# Side-chain swaps in an antibody against FliT

A helical surface rich in charged side chains poses a chemical problem: a binder must strip water from those groups and offer suitable partners in return. The site considered here, on the flagellar protein FliT from Thermotogales, mixes carboxylates with lysine, arginine, histidine and a few aliphatic residues.

Target sequence: MLNFKRKLSKVLDLTKELYEILNHMLDSDLTDEEHLKRFDEVLTLRGKILKELKDSKNVPRNLDNMRIEIENYERRIVERLRLMKEKMLKELETNSQTLEILKKYSKVFRVSDDRLKTKFDKEA

Starting antibody Fv: VH: EVQLVESGGGLVQPGGSLRLSCAASGYSIDDNWMNWVRQAPGKGLEWVGMIDPSYGLIRYNQKFKDRFTISVDKSKNTLYLQMNSLRAEDTAVYYCARNRGGAYFSGFGYWGQGTLVTVSS VL: DIQMTQSPSSLSASVGDRVTITCRASKTIYSFLAWYQQKPGKAPKLLIYSASNLQSGVPSRFSGSGSGTDFTLTISSLQPEDFATYYCQQNSYTPPTFGQGTKVEIK

Predicted complex (target, then binder):
Amino acid sequence: MLNFKRKLSKVLDLTKELYEILNHMLDSDLTDEEHLKRFDEVLTLRGKILKELKDSKNVPRNLDNMRIEIENYERRIVERLRLMKEKMLKELETNSQTLEILKKYSKVFRVSDDRLKTKFDKEA
Amino acid sequence: EVQLVESGGGLVQPGGSLRLSCAASGYSIDDNWMNWVRQAPGKGLEWVGMIDPSYGLIRYNQKFKDRFTISVDKSKNTLYLQMNSLRAEDTAVYYCARNRGGAYFSGFGYWGQGTLVTVSS
Amino acid sequence: DIQMTQSPSSLSASVGDRVTITCRASKTIYSFLAWYQQKPGKAPKLLIYSASNLQSGVPSRFSGSGSGTDFTLTISSLQPEDFATYYCQQNSYTPPTFGQGTKVEIK
């Protein structure tokens, strides 16, 4: 079982990794399923460790700097998540508008194609 | 000081099995992700898999998942690689490696010196 | 699997030379790239992590740069102890994968 300091150090490293994954996805305009899965897995592990730290009775006094650094990264993560949510909602709205237009034109072509088939069948 | 020492390599016939050990000292094996990486003679490096011993998370290179098993004995501070149904192409030096920090993939900061596995008739 | 292609496959250089090795990923790996040095008969040694961060204990003549798909390891003034093979490794996708290596020979 990891001691309190080691667990907190691991939380810091995992929190940095969450920020790196999120920051890179947002800055590169590339989001893929594997990086979202990696983000979720890291977040889940971090959550397990945080629960163990919450249940610990003997909290060392000399860890304030590390706790502050974790909190600073958490604030950065929350802001990047907000920006990513806004970006994904904007992309979804744009794609929905494009899809609506394509459905209109596809329907026109399908109706025209069916009319040609019907005309040929009648002439046969 | 962090040290990793592999053992258990040797000559084995095709279809055979072998268990490699990686004894860790200078830290608790619980602390960080542990990896197995192999290198065929005169070739590059290939990741086999990883384990986080404290939280029971194991990841394999899909290439090996049905033949190789990673495990830990925390009481012996030792990482294991069980290799079954060995083939000639499994001939390599096998390294254990520890991640640089607690992050999932952060580069492998500590390596053992490796143990040679030779699969030959 | 992400393919990592190193250039050149080998090079010869003199002590004091500036050496540049490149690594290209088949798909963006952001900055999740590491560089390793390996001497004959020895385990790899981590030099650079996250594309540009120097590992503790590594001489400052080593540096890394790049993001996305194109990355560079630079040795600013080659030393006799830098004779080795160098590998890049992506750890953005599972499985982490290595380049084929670049052998540096000292004249």

All structures and binding effects described here are computed, and none is measured. Numbering is sequential along each chain. Antibody residues are labelled heavy or light, and each variant is built on the best design so far, called the template.

## 1. Heavy F105I

The swap heavy F105I, in CDR-H3, raises the predicted affinity. Phenylalanine lies against target R38 and hydrogen-bonds through its backbone to target E17, whereas isoleucine rests on target E17 and E20. The branched side chain may fit better along these glutamates.

Hydrogen bonds also rearrange: heavy A103 and light T94 gain bonds to target E17 and E34, while heavy G102 and light Y93 lose theirs to target D13 and H35. The swap is carried forward.

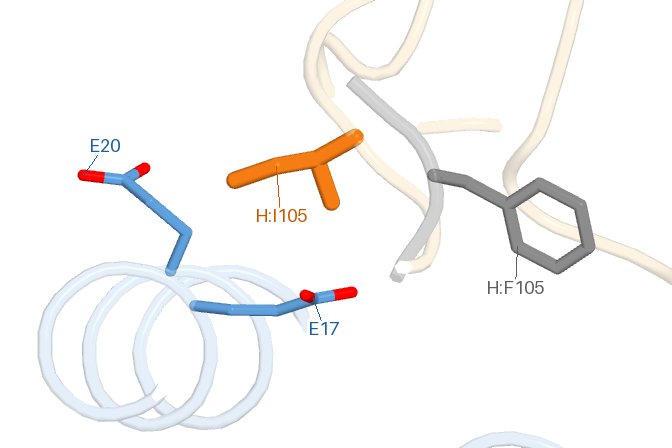
Heavy F105I near target E17 and E20, with the old binder laid onto the new pose, the old side chain gray, the new one orange and target residues blue. These views use one predicted model apiece and draw its polar contacts as dashes; some don't hold up in repeat predictions, and the text doesn't count them.

## 2. Heavy Y55S and light F32Y/T94I

Relative to the template, heavy Y55S with light F32Y/T94I is predicted to bind far more poorly. In the template, heavy Y55 covers target L45 and I49 and hydrogen-bonds to target E52. Light F32 meets target E20 and H24, and light T94 bonds to target E34 and R38.

The variant cannot be placed reliably, so its contacts are unknown. Loss of the heavy Y55 ring or the light T94 hydroxyl may contribute, but no swap is isolated. The template stands.

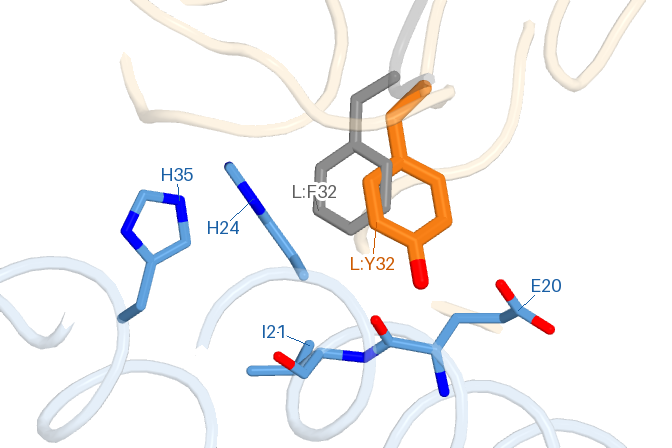
Light F32Y, laid onto the earlier design's pose, with target E20, I21, H24 and H35.

## 3. Light F32W

In the light F32W variant, modelled binding is about as strong as in the template. This CDR-L1 residue gives up target E20, reaches target I21, H35 and R38, and adds a hydrogen bond to target H24. The broader contact brings no evident benefit, and the swap is not kept.

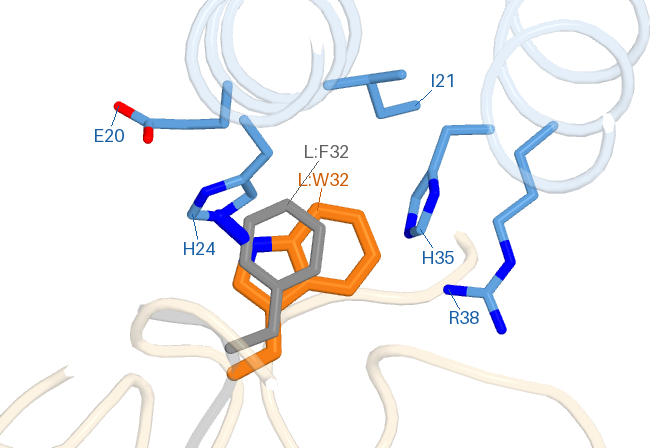
Light F32W with target E20, I21, H24, H35 and R38.

## 4. Light F32V

For light F32V, the predicted consequence is improved binding. Where phenylalanine leans on target E20 and H24, valine only grazes H24. An aromatic ring therefore seems dispensable here, although the contacts do not explain the gain. Valine joins the template.

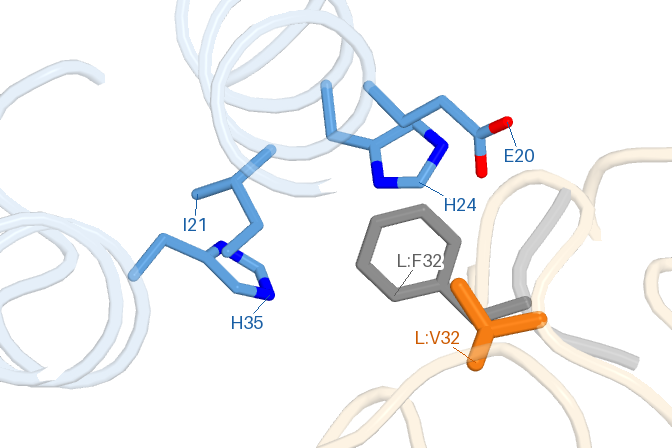
Light F32V with target E20, I21, H24 and H35.

## 5. Heavy D52E/Y55V/Y104S

With heavy D52E/Y55V/Y104S, the computed affinity rises. In CDR-H2, heavy E52 preserves the salt bridge to target K10, and its longer side chain reaches target L45. Heavy V55 stays against target L45 and K48 but gives up target I49 and E52. In CDR-H3, heavy S104 trades the tyrosine's contacts with target R38, E41 and V42 for a side-chain hydrogen bond to target E17.

Nearby, heavy R59 now lies against the like-charged target R38. Compact side chains may suit heavy 55 and 104, but the credit cannot be divided. All three swaps are kept.

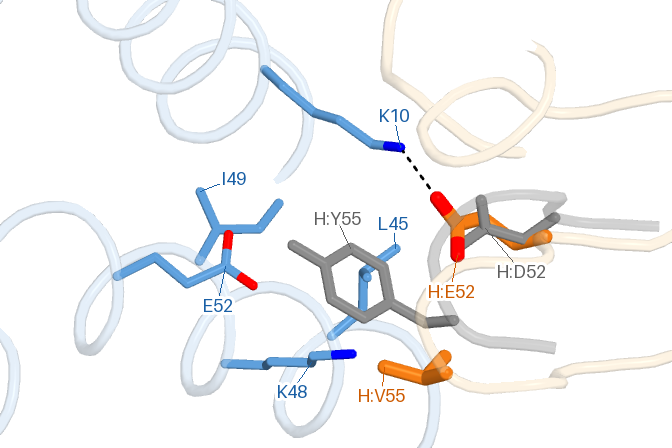
Heavy D52E/Y55V with target K10, L45, K48, I49 and E52.

## 6. Heavy R59D/A103Y and light Y30S

Compared with the template, heavy R59D/A103Y with light Y30S is expected to bind much less well. Heavy R59 forms a salt bridge with target E41, whereas aspartate finds no stable partner. Heavy Y103 touches target D13 and E17, as alanine does. Light S30 stays beside target H24 but loses the bond to its backbone and the contact with target D27.

Charge reversal near target E41 is a plausible cause, though it is not tested alone. None of the swaps is kept.

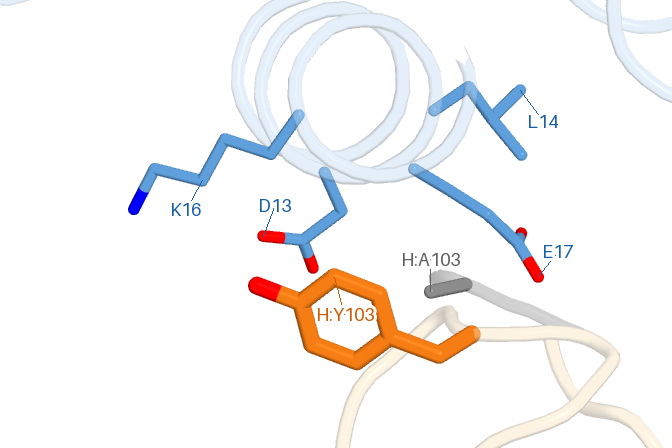
Heavy A103Y with target D13, L14, K16 and E17.

## 7. Heavy G102Y

In the heavy G102Y variant, predicted binding roughly matches the template's. Tyrosine retains glycine's backbone hydrogen bond to target D13, present again in this template, and spreads over target L2, S9 and K10. Meanwhile, heavy W33, V55 and A103 lose contact with target L45, K48 and D13, respectively. The gains and losses may cancel, and glycine stays.

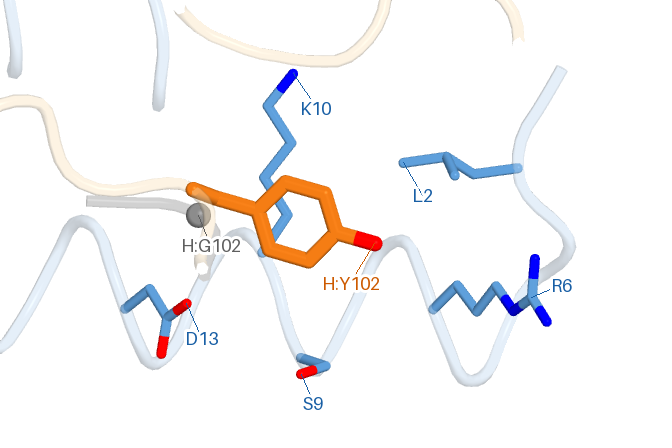
Heavy G102Y with target L2, R6, S9, K10 and D13.

## 8. Heavy S28D

For heavy S28D, modelled binding holds about level. Neither serine nor aspartate at this CDR-H1 position engages the target consistently, so the added charge probably remains in water. The template is unchanged.

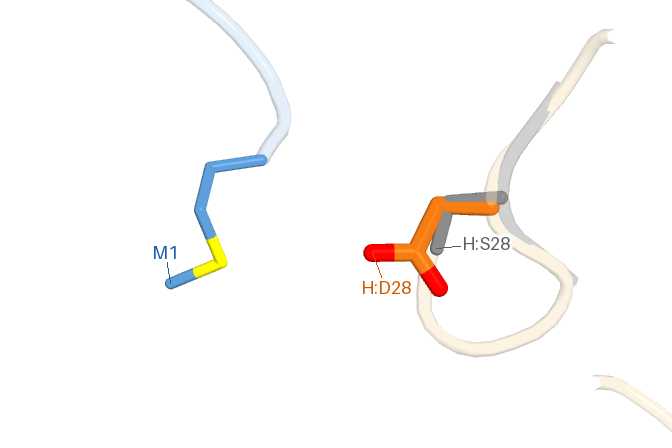
Heavy S28D with target M1.

## 9. Light N91Y/Y93L/T94V

Light N91Y/Y93L/T94V, in CDR-L3, lowers the predicted affinity. In the template, light N91 and T94 hydrogen-bond to target R38, and T94 also bonds to target E34. Their replacements lose these bonds: tyrosine only brushes R38, and valine rests against it. Light L93 keeps target H35 but exchanges target E34 for H24.

The loop seems to need polar partners for these charged residues, although the swaps are not separated. The variant is set aside.

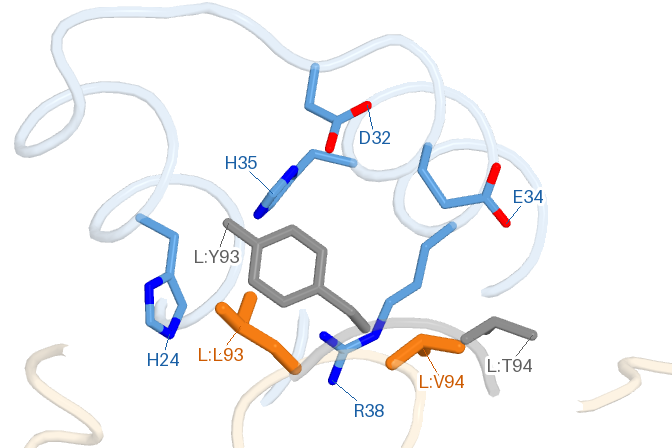
Light Y93L/T94V with target H24, D32, E34, H35 and R38.

## 10. Heavy E52I/G101D and light S92G

Against the template, heavy E52I/G101D with light S92G is a far poorer binder in the prediction. No dependable pose emerges, so only the old contacts offer clues. Isoleucine cannot keep the salt bridge to target K10, and heavy D101 puts an acid where glycine skims target D13. Glycine at light 92 may loosen a backbone that bonds to target H35 and R38. Any of these could matter, and the template remains.

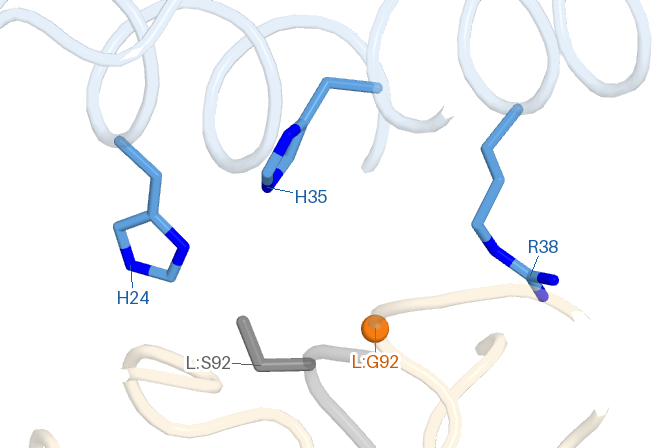
Light S92G with target H24, H35 and R38.

## 11. Heavy A103S

The heavy A103S variant is computed to bind about as tightly as the template. Alanine's packing against target D13 and E17 gives way to a hydrogen bond with E17, which perhaps only repays the cost of dehydrating the hydroxyl. Alanine is retained.

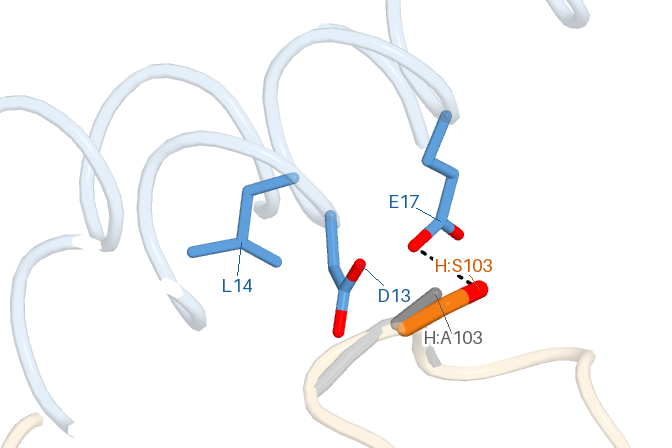
Heavy A103S with target D13, L14 and E17.

## 12. Light Y93D

With light Y93D, predicted binding worsens. Tyrosine lies across target E34 and H35, while aspartate makes only glancing contact with target H35 and R38. The hydrogen bond from light Y30 to target H24 disappears, as does that from the light T94 backbone to target E34. A short acid probably offers too little surface and may be repelled by E34. Tyrosine stays.

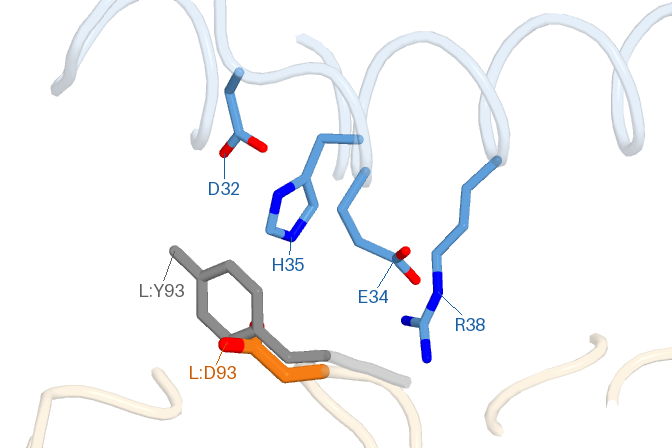
Light Y93D with target D32, E34, H35 and R38.

## 13. Light Y30S

Light Y30S leaves the expected affinity about steady. Serine still touches target H24 but lacks tyrosine's bond to its backbone and contact with target D27. Light Y93 gains packing and a hydrogen bond with H24, possibly compensating. The swap is not kept, but it suggests that the loss in variant 6 depends on the heavy swaps.

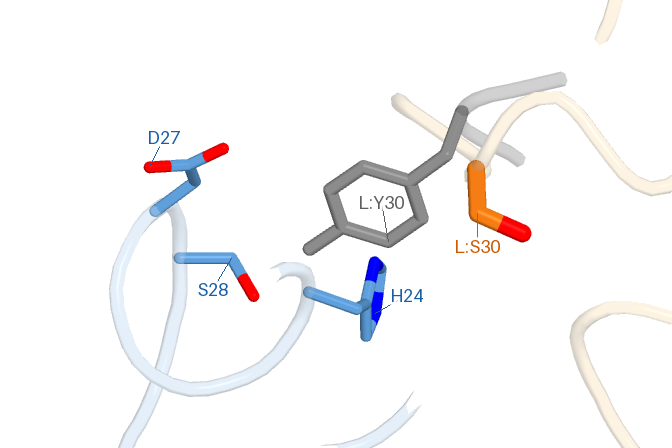
Light Y30S with target H24, D27 and S28.

## 14. Heavy G101K

Relative to the template, heavy G101K makes modelled binding far weaker. Glycine lightly touches target D13, and lysine merely skims target S9 and D13 without forming a salt bridge. These contacts do not explain so large a loss; CDR-H3 may need a backbone shape that favors glycine. The swap is discarded.

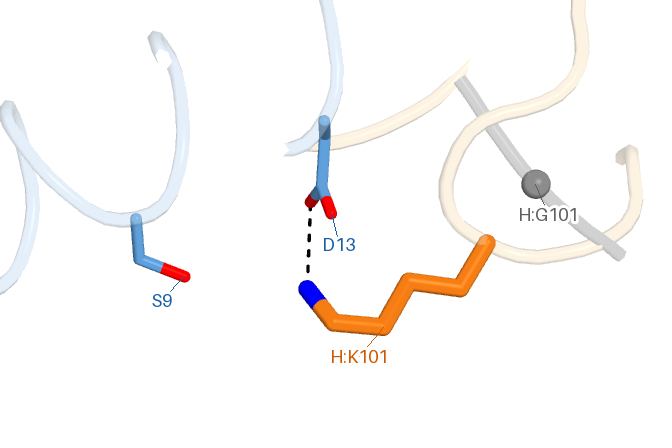
Heavy G101K with target S9 and D13, the old binder laid onto the new pose.

## 15. Heavy G102P and light Y30R/Y93H

In the variant combining heavy G102P with light Y30R/Y93H, predicted binding is much weaker than in the template. Proline, which has no amide hydrogen, meets target K10 and D13 but loses the backbone bond to D13. Light R30 trades the hydrogen bond to target H24 for salt bridges with target E20 and D27. Light H93 keeps target H35 but not E34.

The pose shifts, and heavy E52 loses its salt bridge to target K10. These disruptions may outweigh the new ion pairs, though no single swap can be blamed. The template stands.

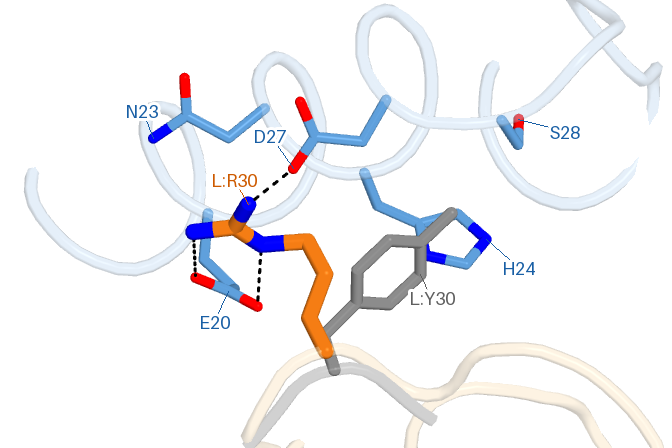
Light Y30R with target E20, N23, H24, D27 and S28.

## The resulting design and what the site favors

The best design is variant 5, which carries heavy D52E/Y55V/Y104S/F105I and light F32V and is predicted to bind far better than the start.

Final sequence: VH: EVQLVESGGGLVQPGGSLRLSCAASGYSIDDNWMNWVRQAPGKGLEWVGMIEPSVGLIRYNQKFKDRFTISVDKSKNTLYLQMNSLRAEDTAVYYCARNRGGASISGFGYWGQGTLVTVSS VL: DIQMTQSPSSLSASVGDRVTITCRASKTIYSVLAWYQQKPGKAPKLLIYSASNLQSGVPSRFSGSGSGTDFTLTISSLQPEDFATYYCQQNSYTPPTFGQGTKVEIK

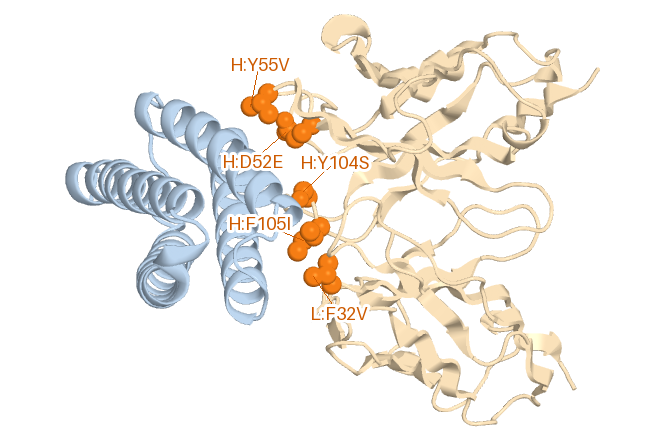
The final complex, with the target pale blue, the binder pale orange and side chains that differ from the start as orange spheres.

The predictions favor complementary charges in CDR-H2: an acid at heavy 52 for target K10 and arginine at heavy 59 for target E41, with heavy W33 and V55 covering target L45. In CDR-H3, they favor a backbone free to hydrogen-bond with target D13 and E17, alongside serine at heavy 104 and isoleucine at heavy 105. Around target E34, H35 and R38, they favor polar side chains at light 91 and 94 and tyrosine at light 93, while valine is preferred to an aromatic ring at light 32. Of the gains, only those at heavy 105 and light 32 are isolated by single swaps.

The predictions disfavor lysine at heavy 101 and aspartate at light 93. Combined swaps also caution, less certainly, against proline at heavy 102 and against removing the CDR-H2 salt bridges or CDR-L3 hydrogen bonds. Extra aromatic contact at light 32 or heavy 102 brings no predicted gain.